A binder for this site on the putative phosphinothricin acetyltransferase YwnH faced a mixed chemical problem. Helices rich in acidic side chains lay beside strands bearing aromatic rings. Covering the rings could shield nonpolar surface from water, but any charge buried along the way would need a polar partner.

The target sequence was: MTLRLAEHRDLEAVVAIYNSTIASRMVTADTEPVTPEDRMEWFSGHTESRPLYVAEDENGNVAAWISFETFYGRPAYNKTAEVSIYIDEACRGKGVGSYLLQEALRIAPNLGIRSLMAFIFGHNKPSLKLFEKHGFAEWGLFPGIAEMDGKRYDLKILGRELS

The starting binder, a nanobody, was: QVQLVESGGGLVQAGGSLRLSCAASGFDFSEAAAYWYRQAPGKEREWVAAITSSGSSIRYADSVKGRFTISRDNAKNTVYLQMNSLKPEDTAVYYCNVVESLGFSRSIQYWGQGTQVTVSA

This is the structural model for those sequences.
Amino acid sequence: MTLRLAEHRDLEAVVAIYNSTIASRMVTADTEPVTPEDRMEWFSGHTESRPLYVAEDENGNVAAWISFETFYGRPAYNKTAEVSIYIDEACRGKGVGSYLLQEALRIAPNLGIRSLMAFIFGHNKPSLKLFEKHGFAEWGLFPGIAEMDGKRYDLKILGRELS
Amino acid sequence: QVQLVESGGGLVQAGGSLRLSCAASGFDFSEAAAYWYRQAPGKEREWVAAITSSGSSIRYADSVKGRFTISRDNAKNTVYLQMNSLKPEDTAVYYCNVVESLGFSRSIQYWGQGTQVTVSA
């Protein structure tokens, strides 16, 4: 896979990859698909310091993305960012998650980020193990705050300091 | 109190033009994306056009590309829809929708009550 900055033409693929993760109830709190126009504001809000990257497969198709998001929006948190990694469900299980997380860890210091955080459902054991393998630790737990299909789920905050 | 007030609808002959306006108050319009939707009798509401809070990105439904133009004036807290080359198929109630994004998964939405557009053959 080849990583590059997202361009305007990638919006449909970014949304399609996100939507591919909804059915599992493992990755996102959204339970219904979103549209490209619903996410135009979010997409356009990324900057050089908080970028959106897309990953292209061998055929040039966008198959995954990495976003860096501002945490909480207060100046005291300017060196803290949230990272999100989304992989098309058809591409999972091929070491793609580890590659993308390694790339995020390589990129983040150059963006002025000192602390990197990820918000992962407590039942998403594969993602928790992946992030922990790469030096993330549990910094927080929000018990039962997500409700999907009549069930309540924990949200974990995994964090890592960057040198 | 948040308010969205659409205006500019009416009756027009096919091939004519109308300009819709949506005036916003009671929230920070300059931080919100704006949308036009329409609903014809007996049909589901459909998206027509979108513009980001800064105006940096604009999208249209295929059915209106080249005929409709969305724009905004943040100093006047207003979003516009210029509708040219109108067809009878454009007959609908047109709704203004304004959305504040708080992140990928979080938003606050406001809807107007709509303005009727009728295009006669």

Residues are numbered sequentially along each chain, without an antibody numbering scheme. All structures and binding changes were computed, reflecting a model's assessment of each variant's interface, and none was measured. Each step mutated the parent sequence, meaning the best design up to that point.

In the first step, Tyr35Ser + Arg59Ile was a large predicted loss for binding. Binder Tyr35, in CDR1, had rested against target Glu37 and hydrogen-bonded to its backbone. Binder Arg59, in CDR2, had formed a salt bridge with target Glu12 and lain against Met40. Serine is much shorter than tyrosine and isoleucine carries no charge, so two anchors probably went at once. The variant could not be placed reliably on the target, and the parent was kept.

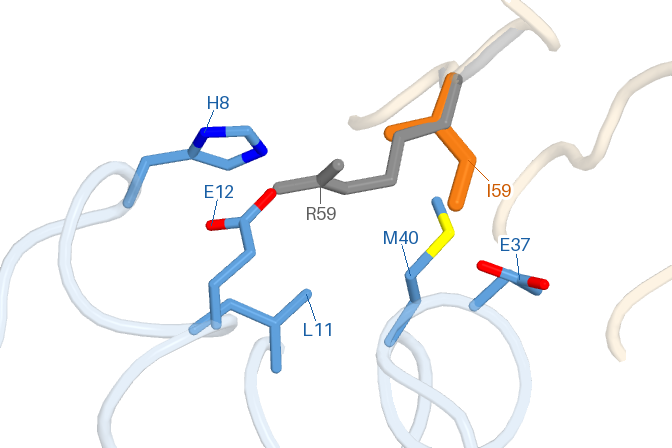
Arg59Ile is overlaid on the earlier design's pose near target Glu12, Glu37 and Met40, with the old side chain gray, the new one orange and target residues blue. The close-ups each come from a single predicted structure, whose polar contacts are dashed; a bond that most other predictions lack is treated as absent in the text.

Introducing Ser57Tyr + Gly103Ser was predicted to lower binding. In CDR2, Ser57 had hydrogen-bonded to target His8, whereas the tyrosine only leaned on His8 and Ser44. In CDR3, Gly103 had grazed target Trp42, and the serine found no lasting contact. Trading a polar bond for bulk may have hurt, as may losing glycine's flexibility. Neither mutation was retained.

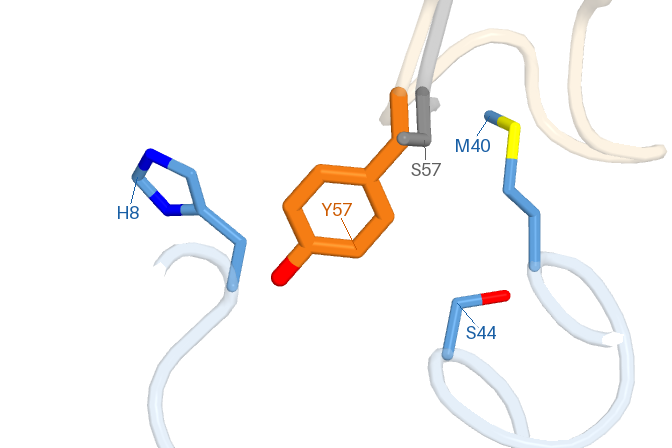
Ser57Tyr is shown with target His8, Met40 and Ser44.

Thr52Ser + Ser57Tyr sharply weakened modelled binding, and the parent stayed. Thr52, in CDR2, had sat against target Met40, and serine lacks its methyl group. With no trustworthy pose, the new contacts were unknown, but thinning this nonpolar contact may have compounded the loss of the serine that bonded to target His8.

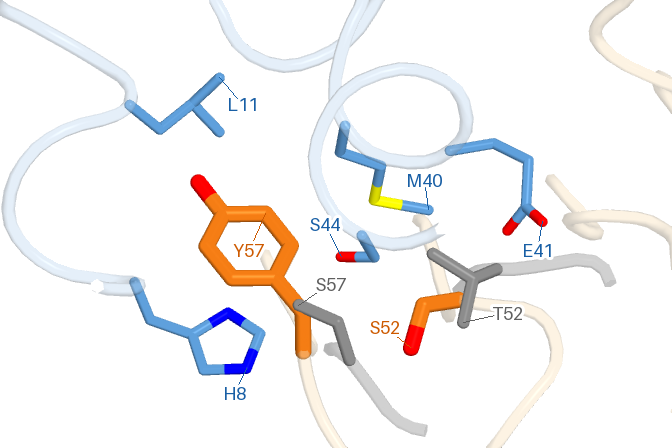
Ser57Tyr and Thr52Ser are shown with target His8, Met40, Glu41 and Ser44.

Computationally, the binder carrying Ser53Arg + Phe104Trp bound far less favorably than the parent sequence and was dropped. Ser53, in CDR2, had made backbone and side-chain hydrogen bonds to target Glu41. Phe104, in CDR3, had nestled among target Tyr18, Arg39 and Trp42, with a backbone hydrogen bond to Arg39. Both replacements were larger, so crowding was a plausible cause, although the pose was too uncertain to confirm it.

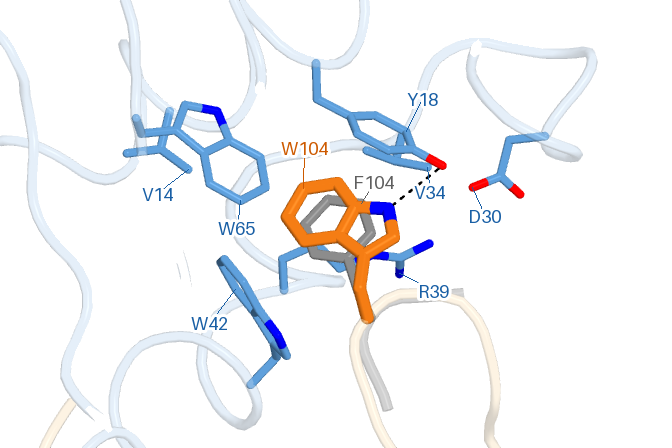
Phe104Trp is shown with target residues including Tyr18, Arg39, Trp42 and Trp65.

Glu31Lys + Ala50Val was a predicted gain for binding and became the parent. Binder position 31, in CDR1, only brushed target Glu41 before and after, but reversing its charge may have suited the acidic helix. Valine at CDR2 position 50 met target Met40, as alanine had. The new contacts arose in CDR3, where Ser101 reached target Trp42 and Ser105 hydrogen-bonded to target Tyr18 and Asp30. Neither mutation could be credited alone.

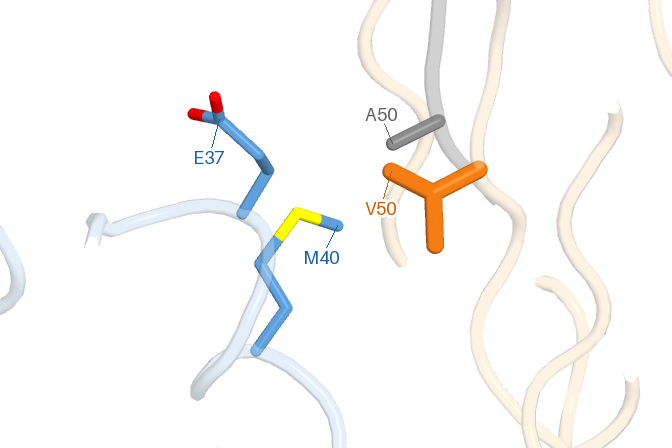
Ala50Val is shown with target Glu37 and Met40.

Introducing Phe104Leu + Arg106Leu was expected to reduce binding. Leu104 kept the backbone bond to target Arg39 and stayed among the aromatic rings, reaching Tyr86 but losing side-chain contact with Val34 and Arg39. Arg106, also in CDR3, had formed a salt bridge with target Glu82, which leucine could not replace. Binder Ser105 lost both hydrogen bonds as well. The missing charge pair was a likely contributor, and the parent was kept.

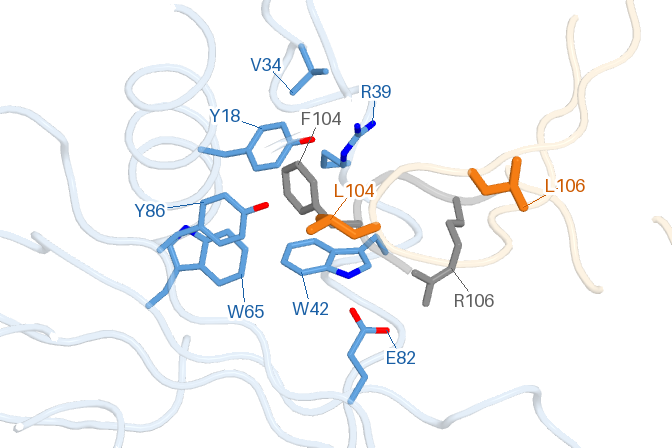
Phe104Leu and Arg106Leu are shown with target residues including Tyr18, Trp42, Trp65, Glu82 and Tyr86.

Ser57Asp + Phe104Pro strengthened predicted binding, and both mutations were carried forward. Ser57 had by then been only loosely in touch with target His8, and aspartate, a good acceptor, restored the hydrogen bond. Pro104 preserved the backbone bond to target Arg39 and lay against Trp42, Trp65 and Glu69, giving up Tyr18 and Val34. Binder Ser105 exchanged its hydrogen bonds for simple contact with target Tyr18. Proline's rigid ring may have steadied the loop enough to offset those losses.

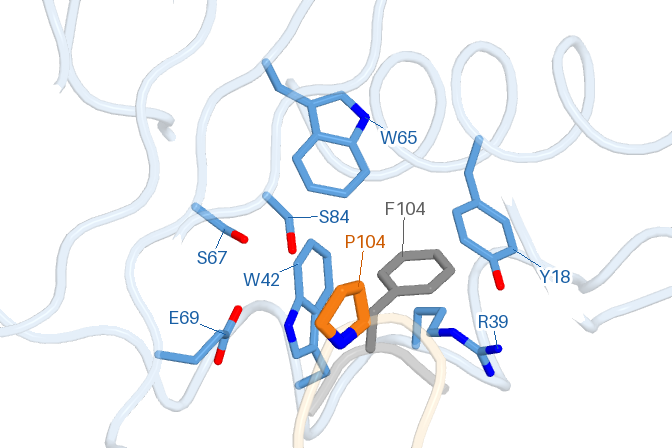
Phe104Pro is shown with target residues including Arg39, Trp42, Trp65 and Glu69.

In the model, the binder carrying Ala33Gly + Ser101Tyr compared favorably with the parent sequence and replaced it. Glycine at CDR1 position 33 surrendered most of alanine's contact with target Glu41. Where Ser101 had touched only target Trp42, tyrosine spread across Arg39, Glu41 and Trp42, hydrogen-bonding to Arg39 and the Asp38 backbone. Binder Pro104 also reached target Ser84 and Tyr86. A broad ring with a polar tip seemed well matched to this helix, though the glycine may have helped by making room.

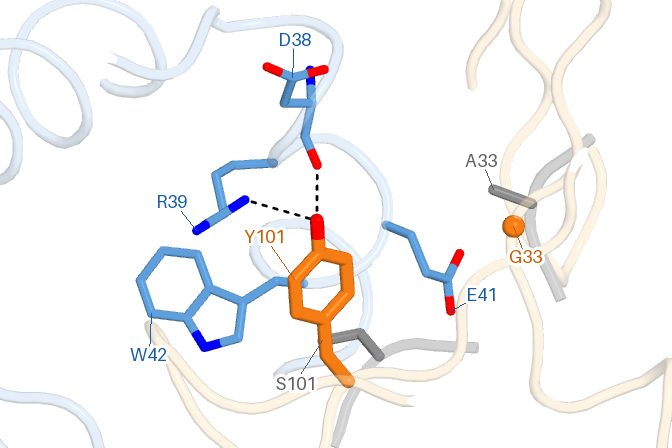
Ser101Tyr and Ala33Gly are shown with target Asp38, Arg39, Glu41 and Trp42.

Ile58Thr + Leu102Phe was binding-neutral in the prediction, so the parent stood. Before and after, CDR2 position 58 only skimmed target Met40, and CDR3 position 102 only skimmed target Glu69, Thr70 and Glu82. Such peripheral side chains probably had little to gain or lose.

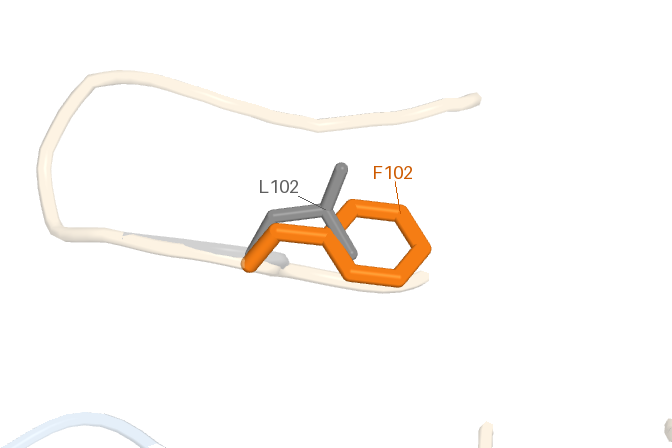
Leu102Phe is shown with no target residue close enough to be drawn.

Introducing Thr52Ser + Arg106Lys lowered predicted binding, and the pair was discarded. Lys106 maintained the salt bridge to target Glu82, but Ser52 largely lost threonine's hold on target Met40. Binder Val50 and Pro104 slipped from target Glu37 and Tyr86, respectively, and added bonds from binder Asp57 to target His8 and Ser44 did not compensate. Both variants with Ser52 had now fared poorly, suggesting that the methyl group mattered, though it was never removed on its own.

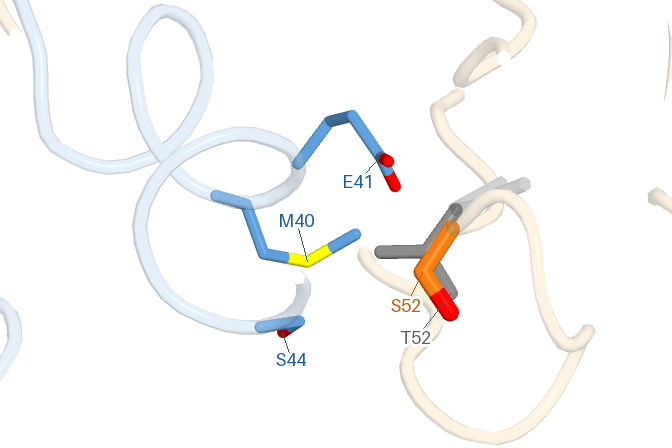
Thr52Ser is shown with target Met40, Glu41 and Ser44.

Tyr101His + Pro104Gln weakened computed binding and was not adopted. His101 still touched target Glu41 and Trp42 but lost tyrosine's bonds to Asp38 and Arg39, presumably for want of reach. Gln104 kept proline's contacts and even added a hydrogen bond to target Tyr86, while binder Ser105 left target Tyr18. The extra bond apparently could not make up for a shorter ring and a looser loop.

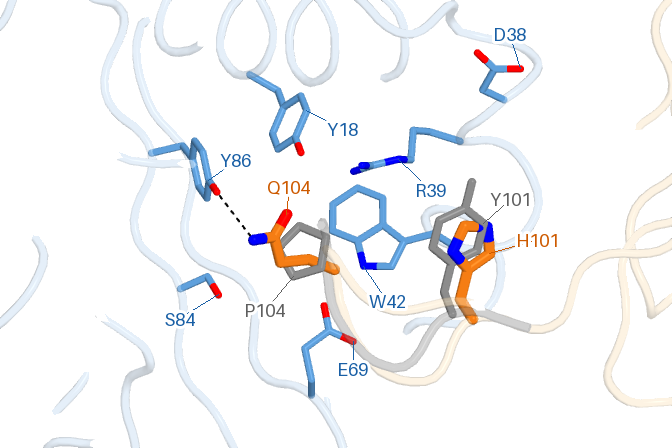
Pro104Gln and Tyr101His are shown with target residues including Asp38, Arg39, Trp42 and Tyr86.

Computationally, the binder carrying Val50Ala + Glu100Arg + Leu102Phe + Ser105Asp bound more favorably than the parent sequence, and all four mutations were kept. Asp105 stayed against target Tyr18, as serine had, and added hydrogen bonds to Thr28 and the Ala29 backbone in a target loop. Ala50 retained target Met40 but released Glu37, which binder Tyr35 now lay against. Phe102 remained peripheral. CDR3 position 100 made no stable contact as either residue, although arginine may have complemented the site's negative charge. The aspartate offered the clearest structural explanation, without being isolated.

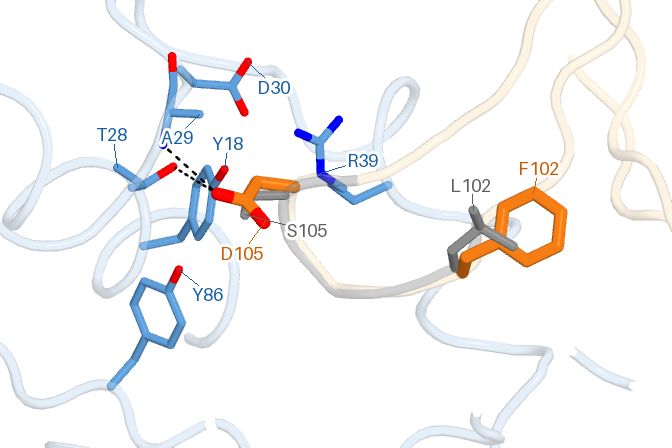
Ser105Asp and Leu102Phe are shown with target residues including Tyr18, Thr28, Ala29 and Asp30.

Asp57Ser + Pro104Phe was a predicted loss for binding, leaving the parent in place. Ser57 lost aspartate's hydrogen bond to target His8. Phe104 reached target Val15, Tyr18 and Val34 but abandoned proline's contacts with Glu69 and Ser84, and neighboring binder Asp105 lost its bonds to target Thr28 and Ala29. The larger ring may have pushed the loop out of position.

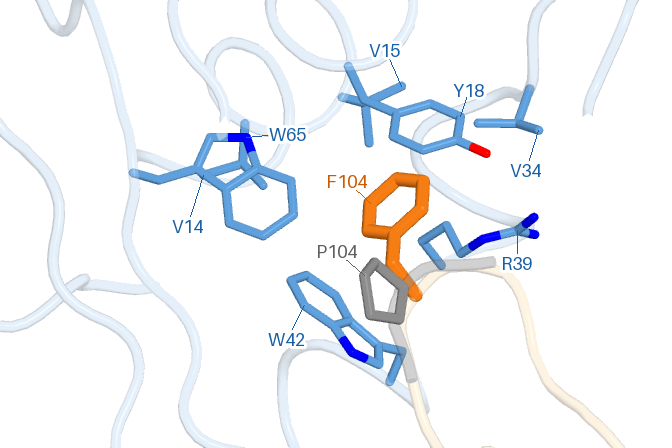
Pro104Phe is shown with target residues including Val15, Tyr18, Val34, Trp42 and Trp65.

Introducing Pro104Phe + Asp105Ser was also predicted to lower binding and was rejected. Phenylalanine again traded target Glu69 and Ser84 for contacts around Tyr18 and Val34. Ser105 hydrogen-bonded to target Tyr18 and Asp30 in place of Thr28 and Ala29. Both returns to phenylalanine had done worse despite extensive packing, suggesting that loop shape mattered more than side-chain size.

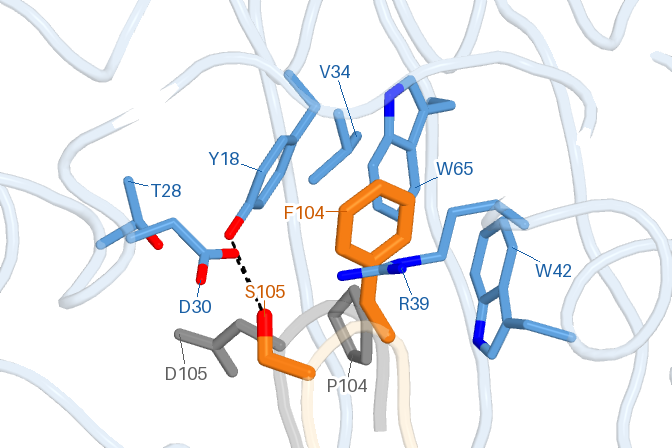
Pro104Phe and Asp105Ser are shown with target residues including Tyr18, Thr28, Asp30 and Trp42.

Lys31Gly + Arg59Ser + Tyr101Met + Phe102Tyr greatly weakened predicted binding, and the parent was retained. Ser59 still touched target Met40 but lost arginine's salt bridges to Glu12 and Glu37. Met101 lay against target Arg39 and Trp42 without tyrosine's hydrogen bonds. Binder positions 31 and 102 had little contact either way. Stripping two polar anchors and two positive charges probably explained the drop.

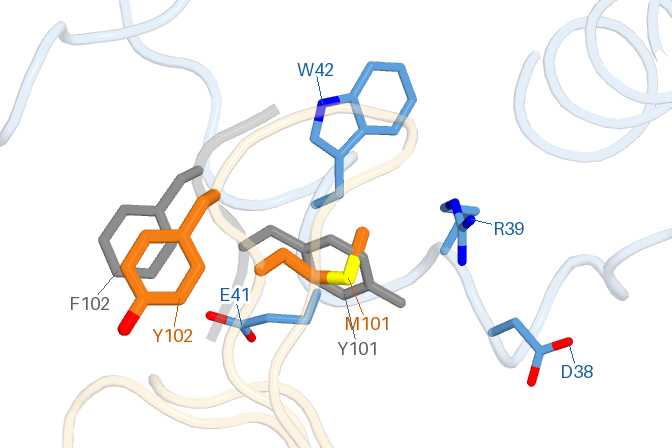
Tyr101Met and Phe102Tyr are shown with target Asp38, Arg39, Glu41 and Trp42.

The best design overall carried Glu31Lys + Ala33Gly + Ser57Asp + Glu100Arg + Ser101Tyr + Leu102Phe + Pro104 in place of phenylalanine + Ser105Asp. It had a confidently modelled interface and far better predicted binding than the start.

Its sequence was: QVQLVESGGGLVQAGGSLRLSCAASGFDFSKAGAYWYRQAPGKEREWVAAITSSGSDIRYADSVKGRFTISRDNAKNTVYLQMNSLKPEDTAVYYCNVVRYFGPDRSIQYWGQGTQVTVSA

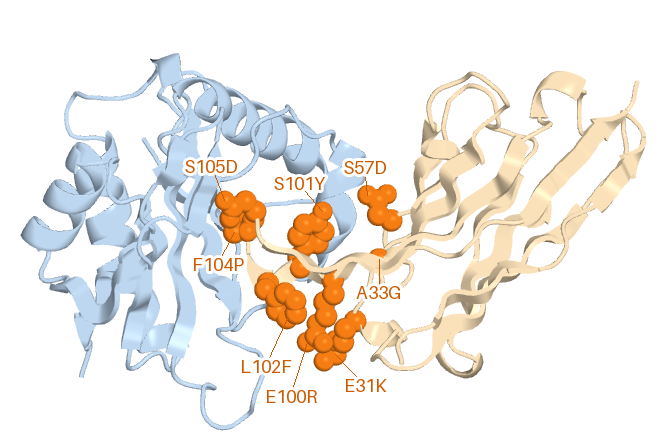
The final complex is shown with the target pale blue, the binder pale orange and side chains that differ from the start as orange spheres.

Taken together, the predictions favored arginines facing the target's acids, with binder Arg59 at Glu12 and Glu37 and binder Arg106 at Glu82. Along the helices, they favored binder Tyr35 and framework Trp47 against target Glu37, compact Ala50 and Thr52 against target Met40, a small polar Ser53 at target Glu41, and an acceptor, Asp57, at target His8. In CDR3, they favored Tyr101 for both packing and hydrogen bonding around target Asp38 to Trp42, Pro104 against target Trp42 and Trp65 with its backbone bonded to Arg39, and Asp105 at target Thr28 and Ala29.

Because mutations always came in groups, these preferences remained inferences. The predictions argued against removing the salt bridges, shortening binder Tyr35 or Thr52, replacing Tyr101 with a side chain lacking its hydroxyl, or adding bulk at binder positions 53, 57 and 104.